The binder covers a mostly helical surface of 2-oxo-4-hydroxy-4-carboxy-5-ureidoimidazoline decarboxylase from Sporolactobacillus laevolacticus, where acidic side chains surround small nonpolar patches beside a basic loop. It is a nanobody of 118 residues, and both chains are numbered sequentially. All structures and binding effects described here are predicted by computation, not measured in a laboratory.

Target: MKLETLNAAATEKFVQLLDGIFEHSPWIVAETAKLKPFSSVDELFGAMESVVTSATHEQKATLINAHPRLGSAGKMTKNSTGEQQGAGLRNLEEEEAAAFSELNAEYEKTFDFPFIMAVRGKTKSEIYAVMKTRLSNAKKDEFETAIEEILQIAHFRLDDLLQAGDK

Starting nanobody, the initial working design: QVQLVESGGGLVQPGGSLRLSCVASGFTFRSWDLNWFRQAPGKEREFVAGVTGKRYIQYYADSVKGRFTVSRDDAKNTVYLQMNSLKPEDTGVYYCKRDRSMDGDDLWGQGTQVTVSS

In silico complex, binder last:
Amino acid sequence: MKLETLNAAATEKFVQLLDGIFEHSPWIVAETAKLKPFSSVDELFGAMESVVTSATHEQKATLINAHPRLGSAGKMTKNSTGEQQGAGLRNLEEEEAAAFSELNAEYEKTFDFPFIMAVRGKTKSEIYAVMKTRLSNAKKDEFETAIEEILQIAHFRLDDLLQAGDK
Amino acid sequence: QVQLVESGGGLVQPGGSLRLSCVASGFTFRSWDLNWFRQAPGKEREFVAGVTGKRYIQYYADSVKGRFTVSRDDAKNTVYLQMNSLKPEDTGVYYCKRDRSMDGDDLWGQGTQVTVSS
Repeated sequence: MKLETLNAAATEKFVQLLDGIFEHSPWIVAETAKLKPFSSVDELFGAMESVVTSATHEQKATLINAHPRLGSAGKMTKNSTGEQQGAGLRNLEEEEAAAFSELNAEYEKTFDFPFIMAVRGKTKSEIYAVMKTRLSNAKKDEFETAIEEILQIAHFRLDDLLQAGDK
Repeated sequence: QVQLVESGGGLVQPGGSLRLSCVASGFTFRSWDLNWFRQAPGKEREFVAGVTGKRYIQYYADSVKGRFTVSRDDAKNTVYLQMNSLKPEDTGVYYCKRDRSMDGDDLWGQGTQVTVSS
């Protein structure tokens, strides 16, 4: 998709075209649409980032809670499925799957929200090590880290969407 | 040209210490996550430690936690790995990696050899 297509779109179409950038959270792209036009992908992403970082705690918590668990067989969006497949999280051995399930459960018990990580370009062992380390972080720091990871996921997805249009 | 260059490897006795450095050039160092990996002969490359570009959060593999410390100096475009209480199983080539590439190609250094042997 080309950036010009987004800049020319009315708000409803803009939101539709950017569906899946943020998990079940169309309000982010709806607010972003108010800041058109964008001169670059970086400017567009910066606008999205500003909308998210300026949101209320409740809005951020809802955004966090919309995300699927890593290494789960549960229902996911097409984007989340592709990302976890690329990291090898859809083809875990039995022992690996049990280890990830245990860490997800422990993380959610500790922080009362799901573990979120942008897994593109990461190995299973790296993802596991990050999960274990983040269990020791303060809840406030983990909430902010989850938001930063969501923004990284969105950045990867947006770049893919607009790179395809340049080709 | 963008690149990462590791240094500080060598031969050390068990229980010894080494400090690895990874110097970045050709890109804005701040904001990138920087990671250390290692590879023993005949094994896959495995994660060792990493530090985020924002908030400077440090991550460690279980096998090195409490023995290794990762840090960064953004003014020098350098990430460090302080390795203490070294064991023979820490032997391998240590690589620096820049994470979060948008084009899907991660940036790796050439590696530095660490050998822990009596």

The first variant combines K54R in CDR2 with M102P in CDR3, and the modelled interaction gets weaker. Originally, K54 forms a salt bridge with the target's E49, and M102 rests against its H155, F156 and D159. The variant has no reliable pose, so neither replacement can be singled out.

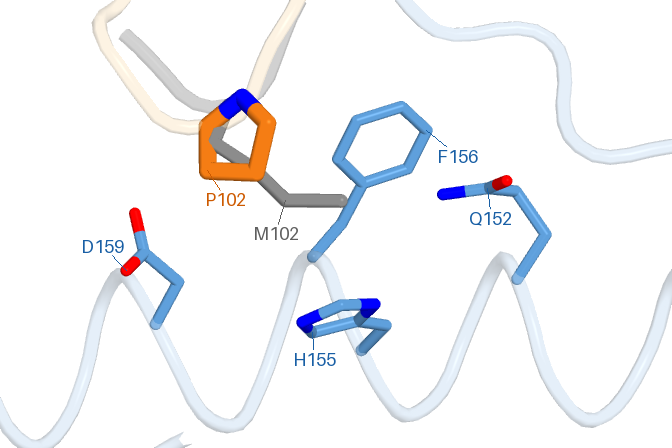
M102P laid onto the earlier pose, with the old side chain gray, the new one orange and target residues Q152, H155, F156 and D159 blue. In every panel, a dashed line is a polar contact in that particular model; the text counts only contacts that most of the models share.

Replacing K54G and Y59G in CDR2, along with D99E and S101T in CDR3, weakens the predicted interaction. The glycines remove the lysine's charge and the ring that covers the target's V130, T133 and R134. Those losses may matter, although no dependable pose remains to examine.

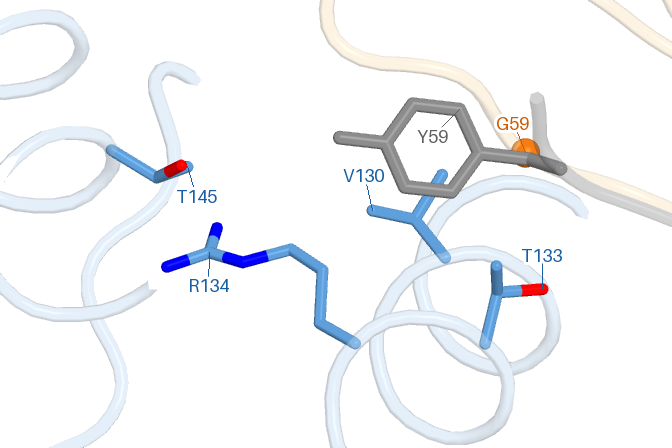
Y59G near target residues V130, T133 and R134.

With K54R and S101Q, the modelled interaction is weaker. Arginine keeps the charge that pairs with the target's E49, and S101 only grazes its F156. The old contacts offer little explanation, and the new ones are uncertain.

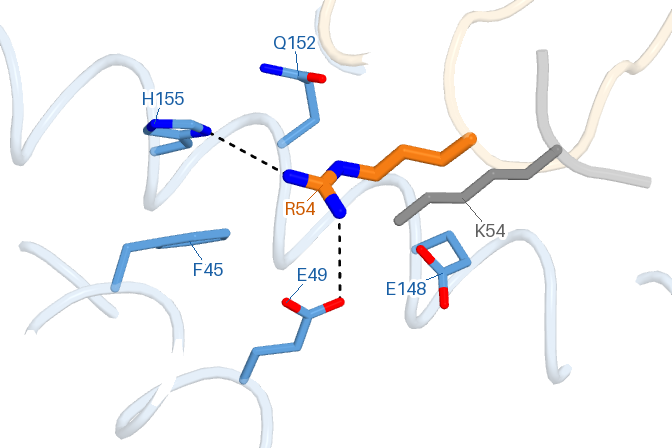
K54R near target residues E49, E148 and Q152.

D99N with S101Q gives a weaker predicted interaction. D99 forms a salt bridge with the target's K122 but also lies near its negative E126. Neutral asparagine would remove attraction and repulsion together, and without a settled pose the balance is unclear.

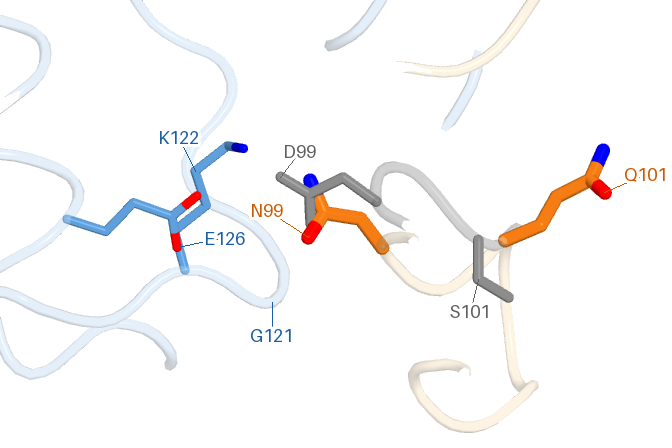
D99N and S101Q laid onto the earlier pose, near target residues G121, K122 and E126.

R100P and M102P, both in CDR3, make the modelled interaction much stronger. R100 had bonded to the target's E149 and Q152, but placed a positive charge near its K122. P100 instead nestles against target residues R120, G121 and F156, while P102 lies against Q152, H155 and F156. Proline restricts the backbone, so the pair may hold the loop in a fitting shape while relieving repulsion. In CDR2, R55 trades the target's D141 and E144 for a salt bridge to E148. This variant becomes the working design.

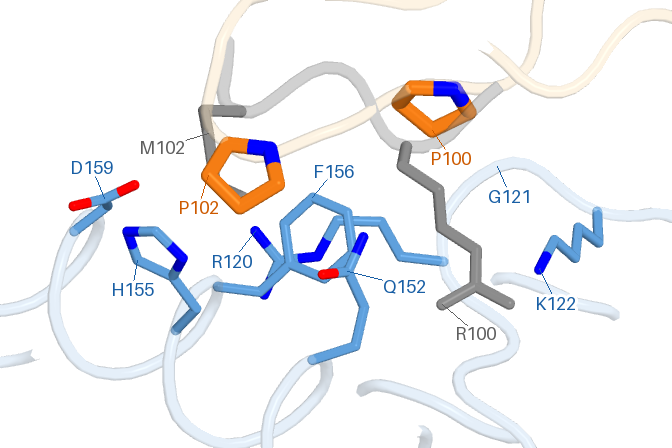
R100P and M102P near target residues R120, G121, K122, Q152, H155 and F156.

Under R55T and Y59N in CDR2, the predicted interaction weakens sharply. R55 had bonded to the target's T145 and E148, and Y59 had covered its V130 and T133. Short neutral side chains probably supply neither the reach nor the surface, though the variant cannot be placed reliably.

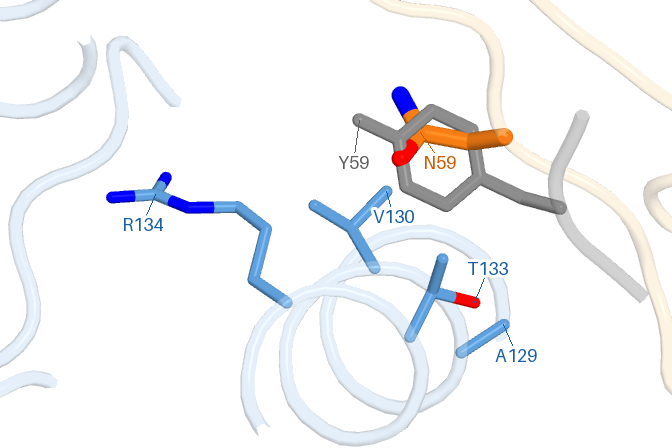
Y59N near target residues A129, V130, T133 and R134.

The pair D99W and S101R weakens the modelled interaction. D99 had leaned on the target's K122, whereas tryptophan spreads across its A118, G121, K122, Q152 and F156 and hydrogen-bonds to the R120 backbone. However, R101 finds no lasting partner, and P100 loses the target's R120. A bulky residue may gain contacts at its neighbours' expense.

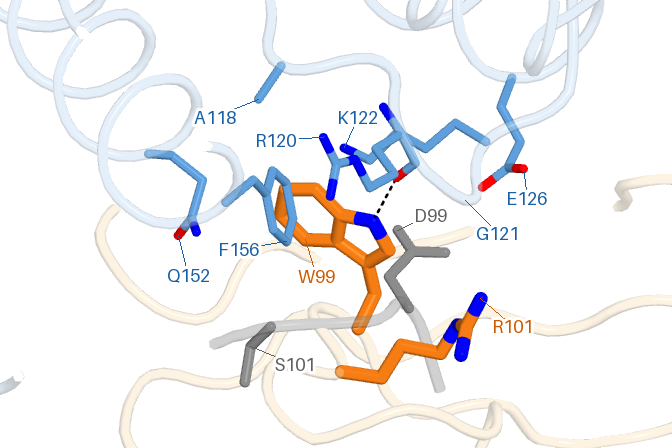
D99W and S101R near target residues R120, G121, K122, Q152 and F156.

R30S in CDR1, Q58K in CDR2, and S101T and P102S in CDR3 leave the predicted interaction much weaker. Positions 30 and 58 make little or no contact before or after. T101 gains a backbone hydrogen bond with the target's Q152, but S102 only brushes the patch that proline covered, which is the likeliest cost.

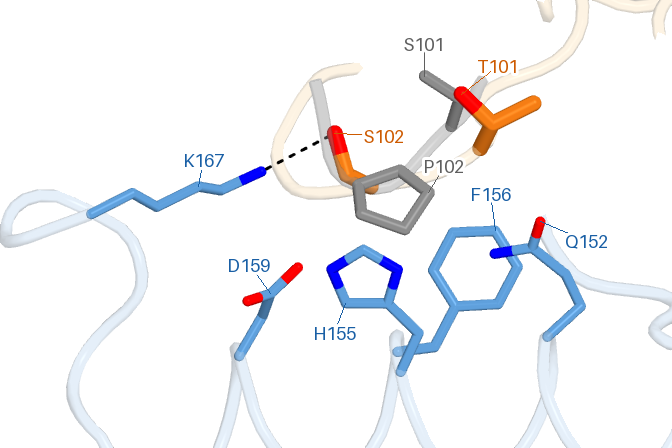
P102S and S101T near target residues Q152, H155, F156 and D159.

When N35S in CDR1 accompanies P102Y, the modelled interaction is far weaker. Position 35 stays in marginal contact with the target's E126. Tyrosine still covers its H155 and F156, exchanging Q152 for D159, but the framework's F47 loses a backbone hydrogen bond to the target's S125. Covering this patch may be insufficient without the right loop shape.

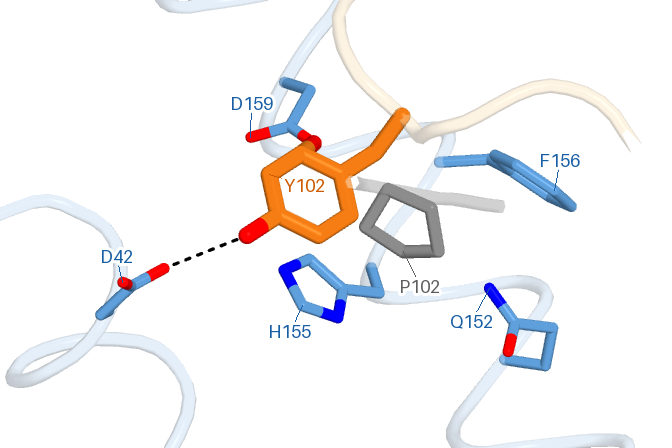
P102Y near target residues Q152, H155, F156 and D159.

Combining R55G, Y59A, P100A and S101Y greatly weakens the predicted interaction. The replacements remove the charge facing the target's E148, the ring over its V130 and the proline against its loop. With no trustworthy pose, their effects cannot be separated.

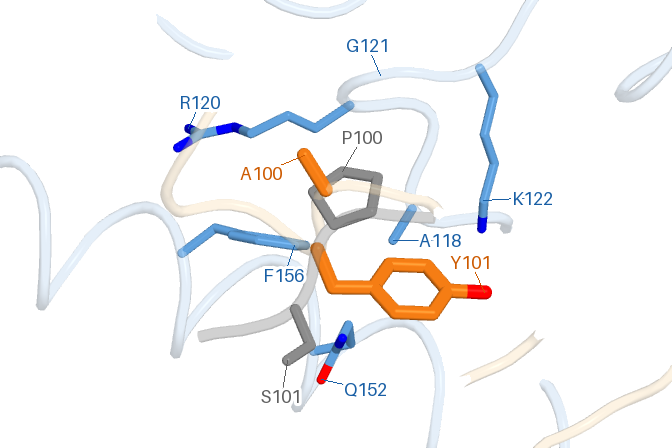
S101Y and P100A laid onto the earlier pose, near target residues R120, G121, Q152 and F156.

For Y59H with P102L, the modelled interaction is much weaker. Histidine offers a smaller, more polar ring to the target's V130 and T133, and leucine frees the backbone beside its H155 and F156. Either could contribute, but the pose is unresolved.

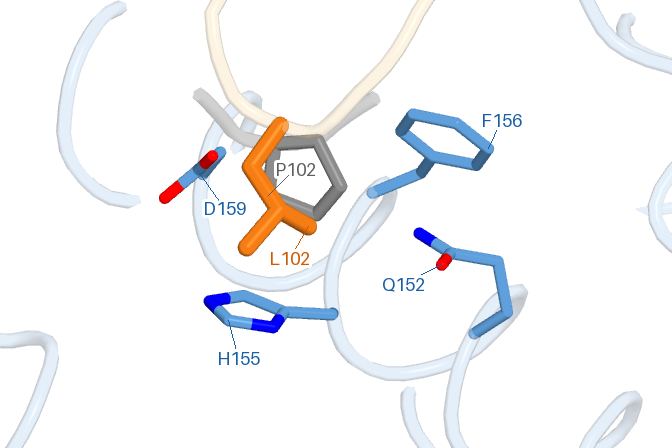
P102L near target residues Q152, H155, F156 and D159.

R30S with S101Q makes the modelled interaction stronger. Position 30 remains out of steady contact. S101 had only skimmed the target's Q152 and F156, whereas the longer glutamine hydrogen-bonds to Q152, and P102 shifts its contact from that residue to the target's D159. Glutamine accompanied losses before the prolines were present, so its value may depend on its neighbours. Both replacements enter the working design.

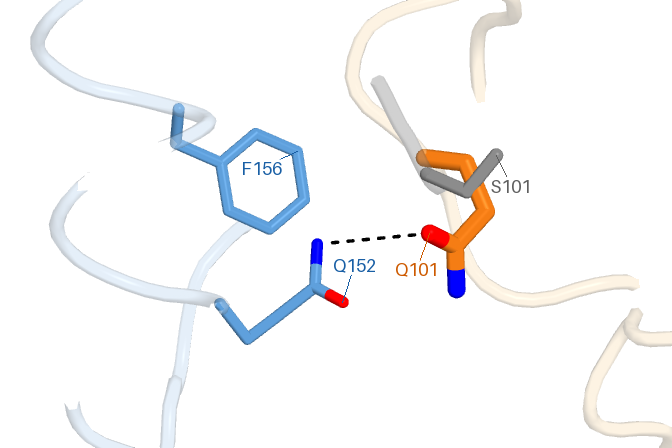
S101Q near target residues Q152 and F156.

N35S, D99S, P100I and P102A together give a far weaker predicted interaction. The pose shifts, with S35 hydrogen-bonding to the target's E126 and S99 moving from its K122 to G121. I100 holds no steady contact, and A102 leaves the target's H155 and F156. The new bond apparently cannot compensate for the CDR3 fit that is lost.

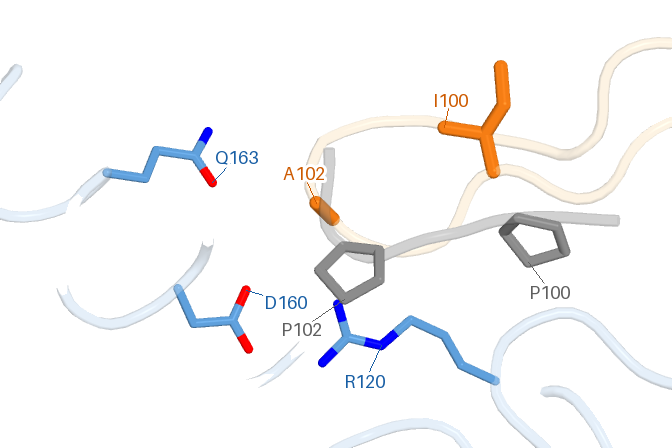
P102A and P100I, with the old binder laid onto the new pose, near target residues R120, D160 and Q163.

With N35A and P102V, the modelled interaction gets weaker. Alanine, like asparagine, only grazes the target's E126. Valine retains its H155 and D159, but both position 102 and P100 lose the target's F156, suggesting that contact with this ring matters.

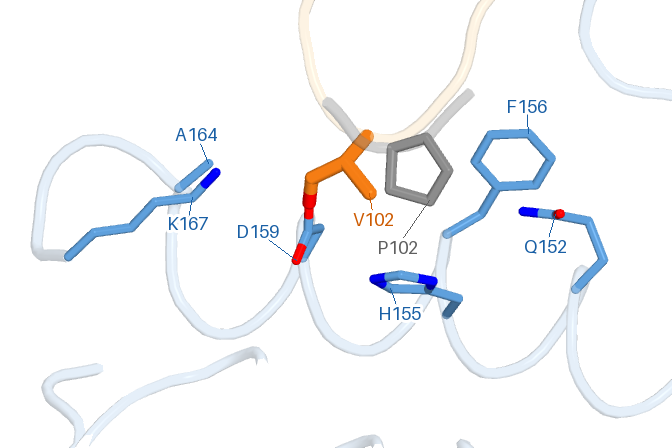
P102V near target residues H155, F156 and D159.

R55Y in CDR2 and K97Y in CDR3 weaken the predicted interaction greatly. R55 had paired with the target's E148, and K97 with its E126 and the G121 backbone. Tyrosine cannot form salt bridges, a plausible cause, although no reliable pose emerges.

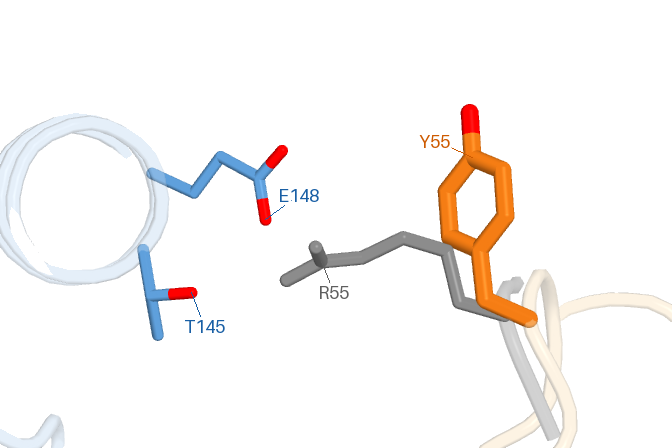
R55Y laid onto the earlier pose, near target residues T145 and E148.

Under N35I and P102F, the modelled interaction becomes much weaker. Isoleucine puts a nonpolar group where asparagine approached the target's E126, and phenylalanine adds bulk where proline met its H155 and F156. Mismatch or crowding is possible, but the placement is too uncertain to tell.

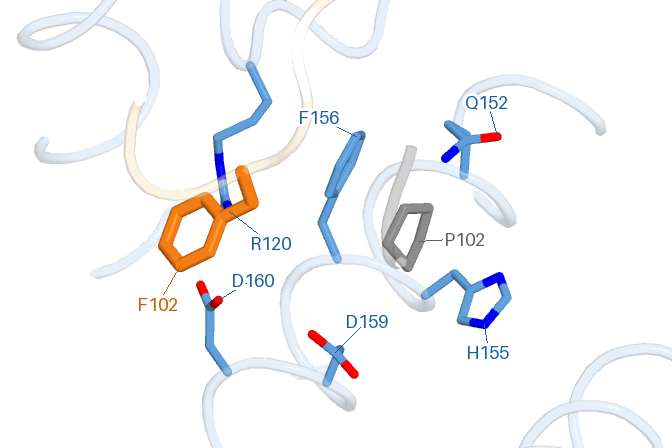
P102F near target residues H155, F156 and D159.

F29V in CDR1, K54R and I57L in CDR2, and D103S in CDR3 strengthen the predicted interaction. None of these positions had a steady contact, and 29 and 103 still have none. R54 now forms a salt bridge with the target's E148, and L57 settles against its T133 and R134. These gains may outweigh Y59 losing the target's T133 and K97 losing its salt bridge to E126. K54R accompanied losses in the starting design, so context probably matters. All four replacements are kept.

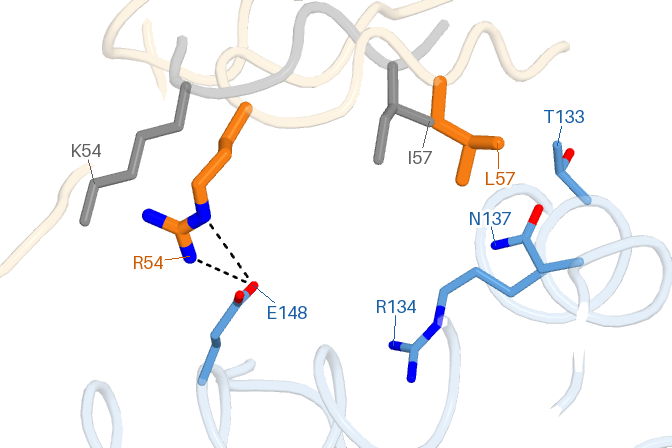
I57L and K54R near target residues T133, R134 and E148.

This working design is the best overall, with a confidently modelled interface and a predicted interaction far stronger than at the start. It carries F29V, R30S, K54R, I57L, R100P, S101Q, M102P and D103S.

Final nanobody: QVQLVESGGGLVQPGGSLRLSCVASGFTVSSWDLNWFRQAPGKEREFVAGVTGRRYLQYYADSVKGRFTVSRDDAKNTVYLQMNSLKPEDTGVYYCKRDPQPSGDDLWGQGTQVTVSS

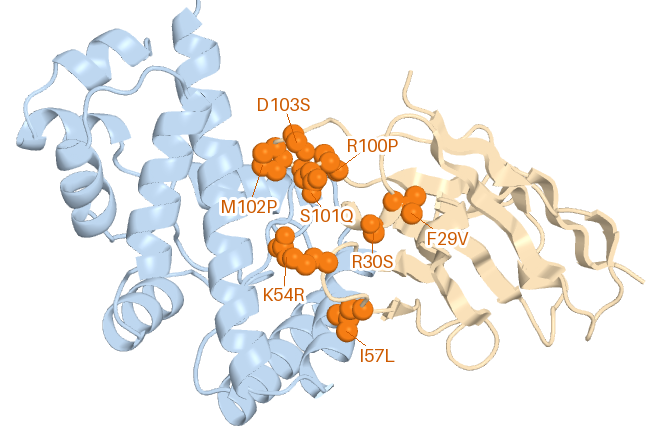
The final complex, with the target pale blue, the binder pale orange and side chains that differ from the start shown as orange spheres.

The predictions favor compact, rigid prolines at binder positions 100 and 102, facing the target's R120 and G121 and its patch of Q152, H155 and F156. Glutamine is accommodated between them, though its hydrogen bond is not evident in the final model. In CDR2, they favor arginines at 54 and 55 for the acidic surface around the target's E144 and E148, with L57 and Y59 covering its helix from A129 to R134.

Around these, binder residues D33 and D99 pair with the target's K122, K97 bonds to its G121 backbone, and N35 to its E126. The framework adds F37 and F47 against the target's T123, S125, E126 and A129, and D62 opposite its K132.

The predictions disfavor removing the charge at binder position 55, shrinking Y59, adding bulk at 99, or giving up the prolines once both are in place. Every variant changes several residues, so these preferences are inferred from combinations.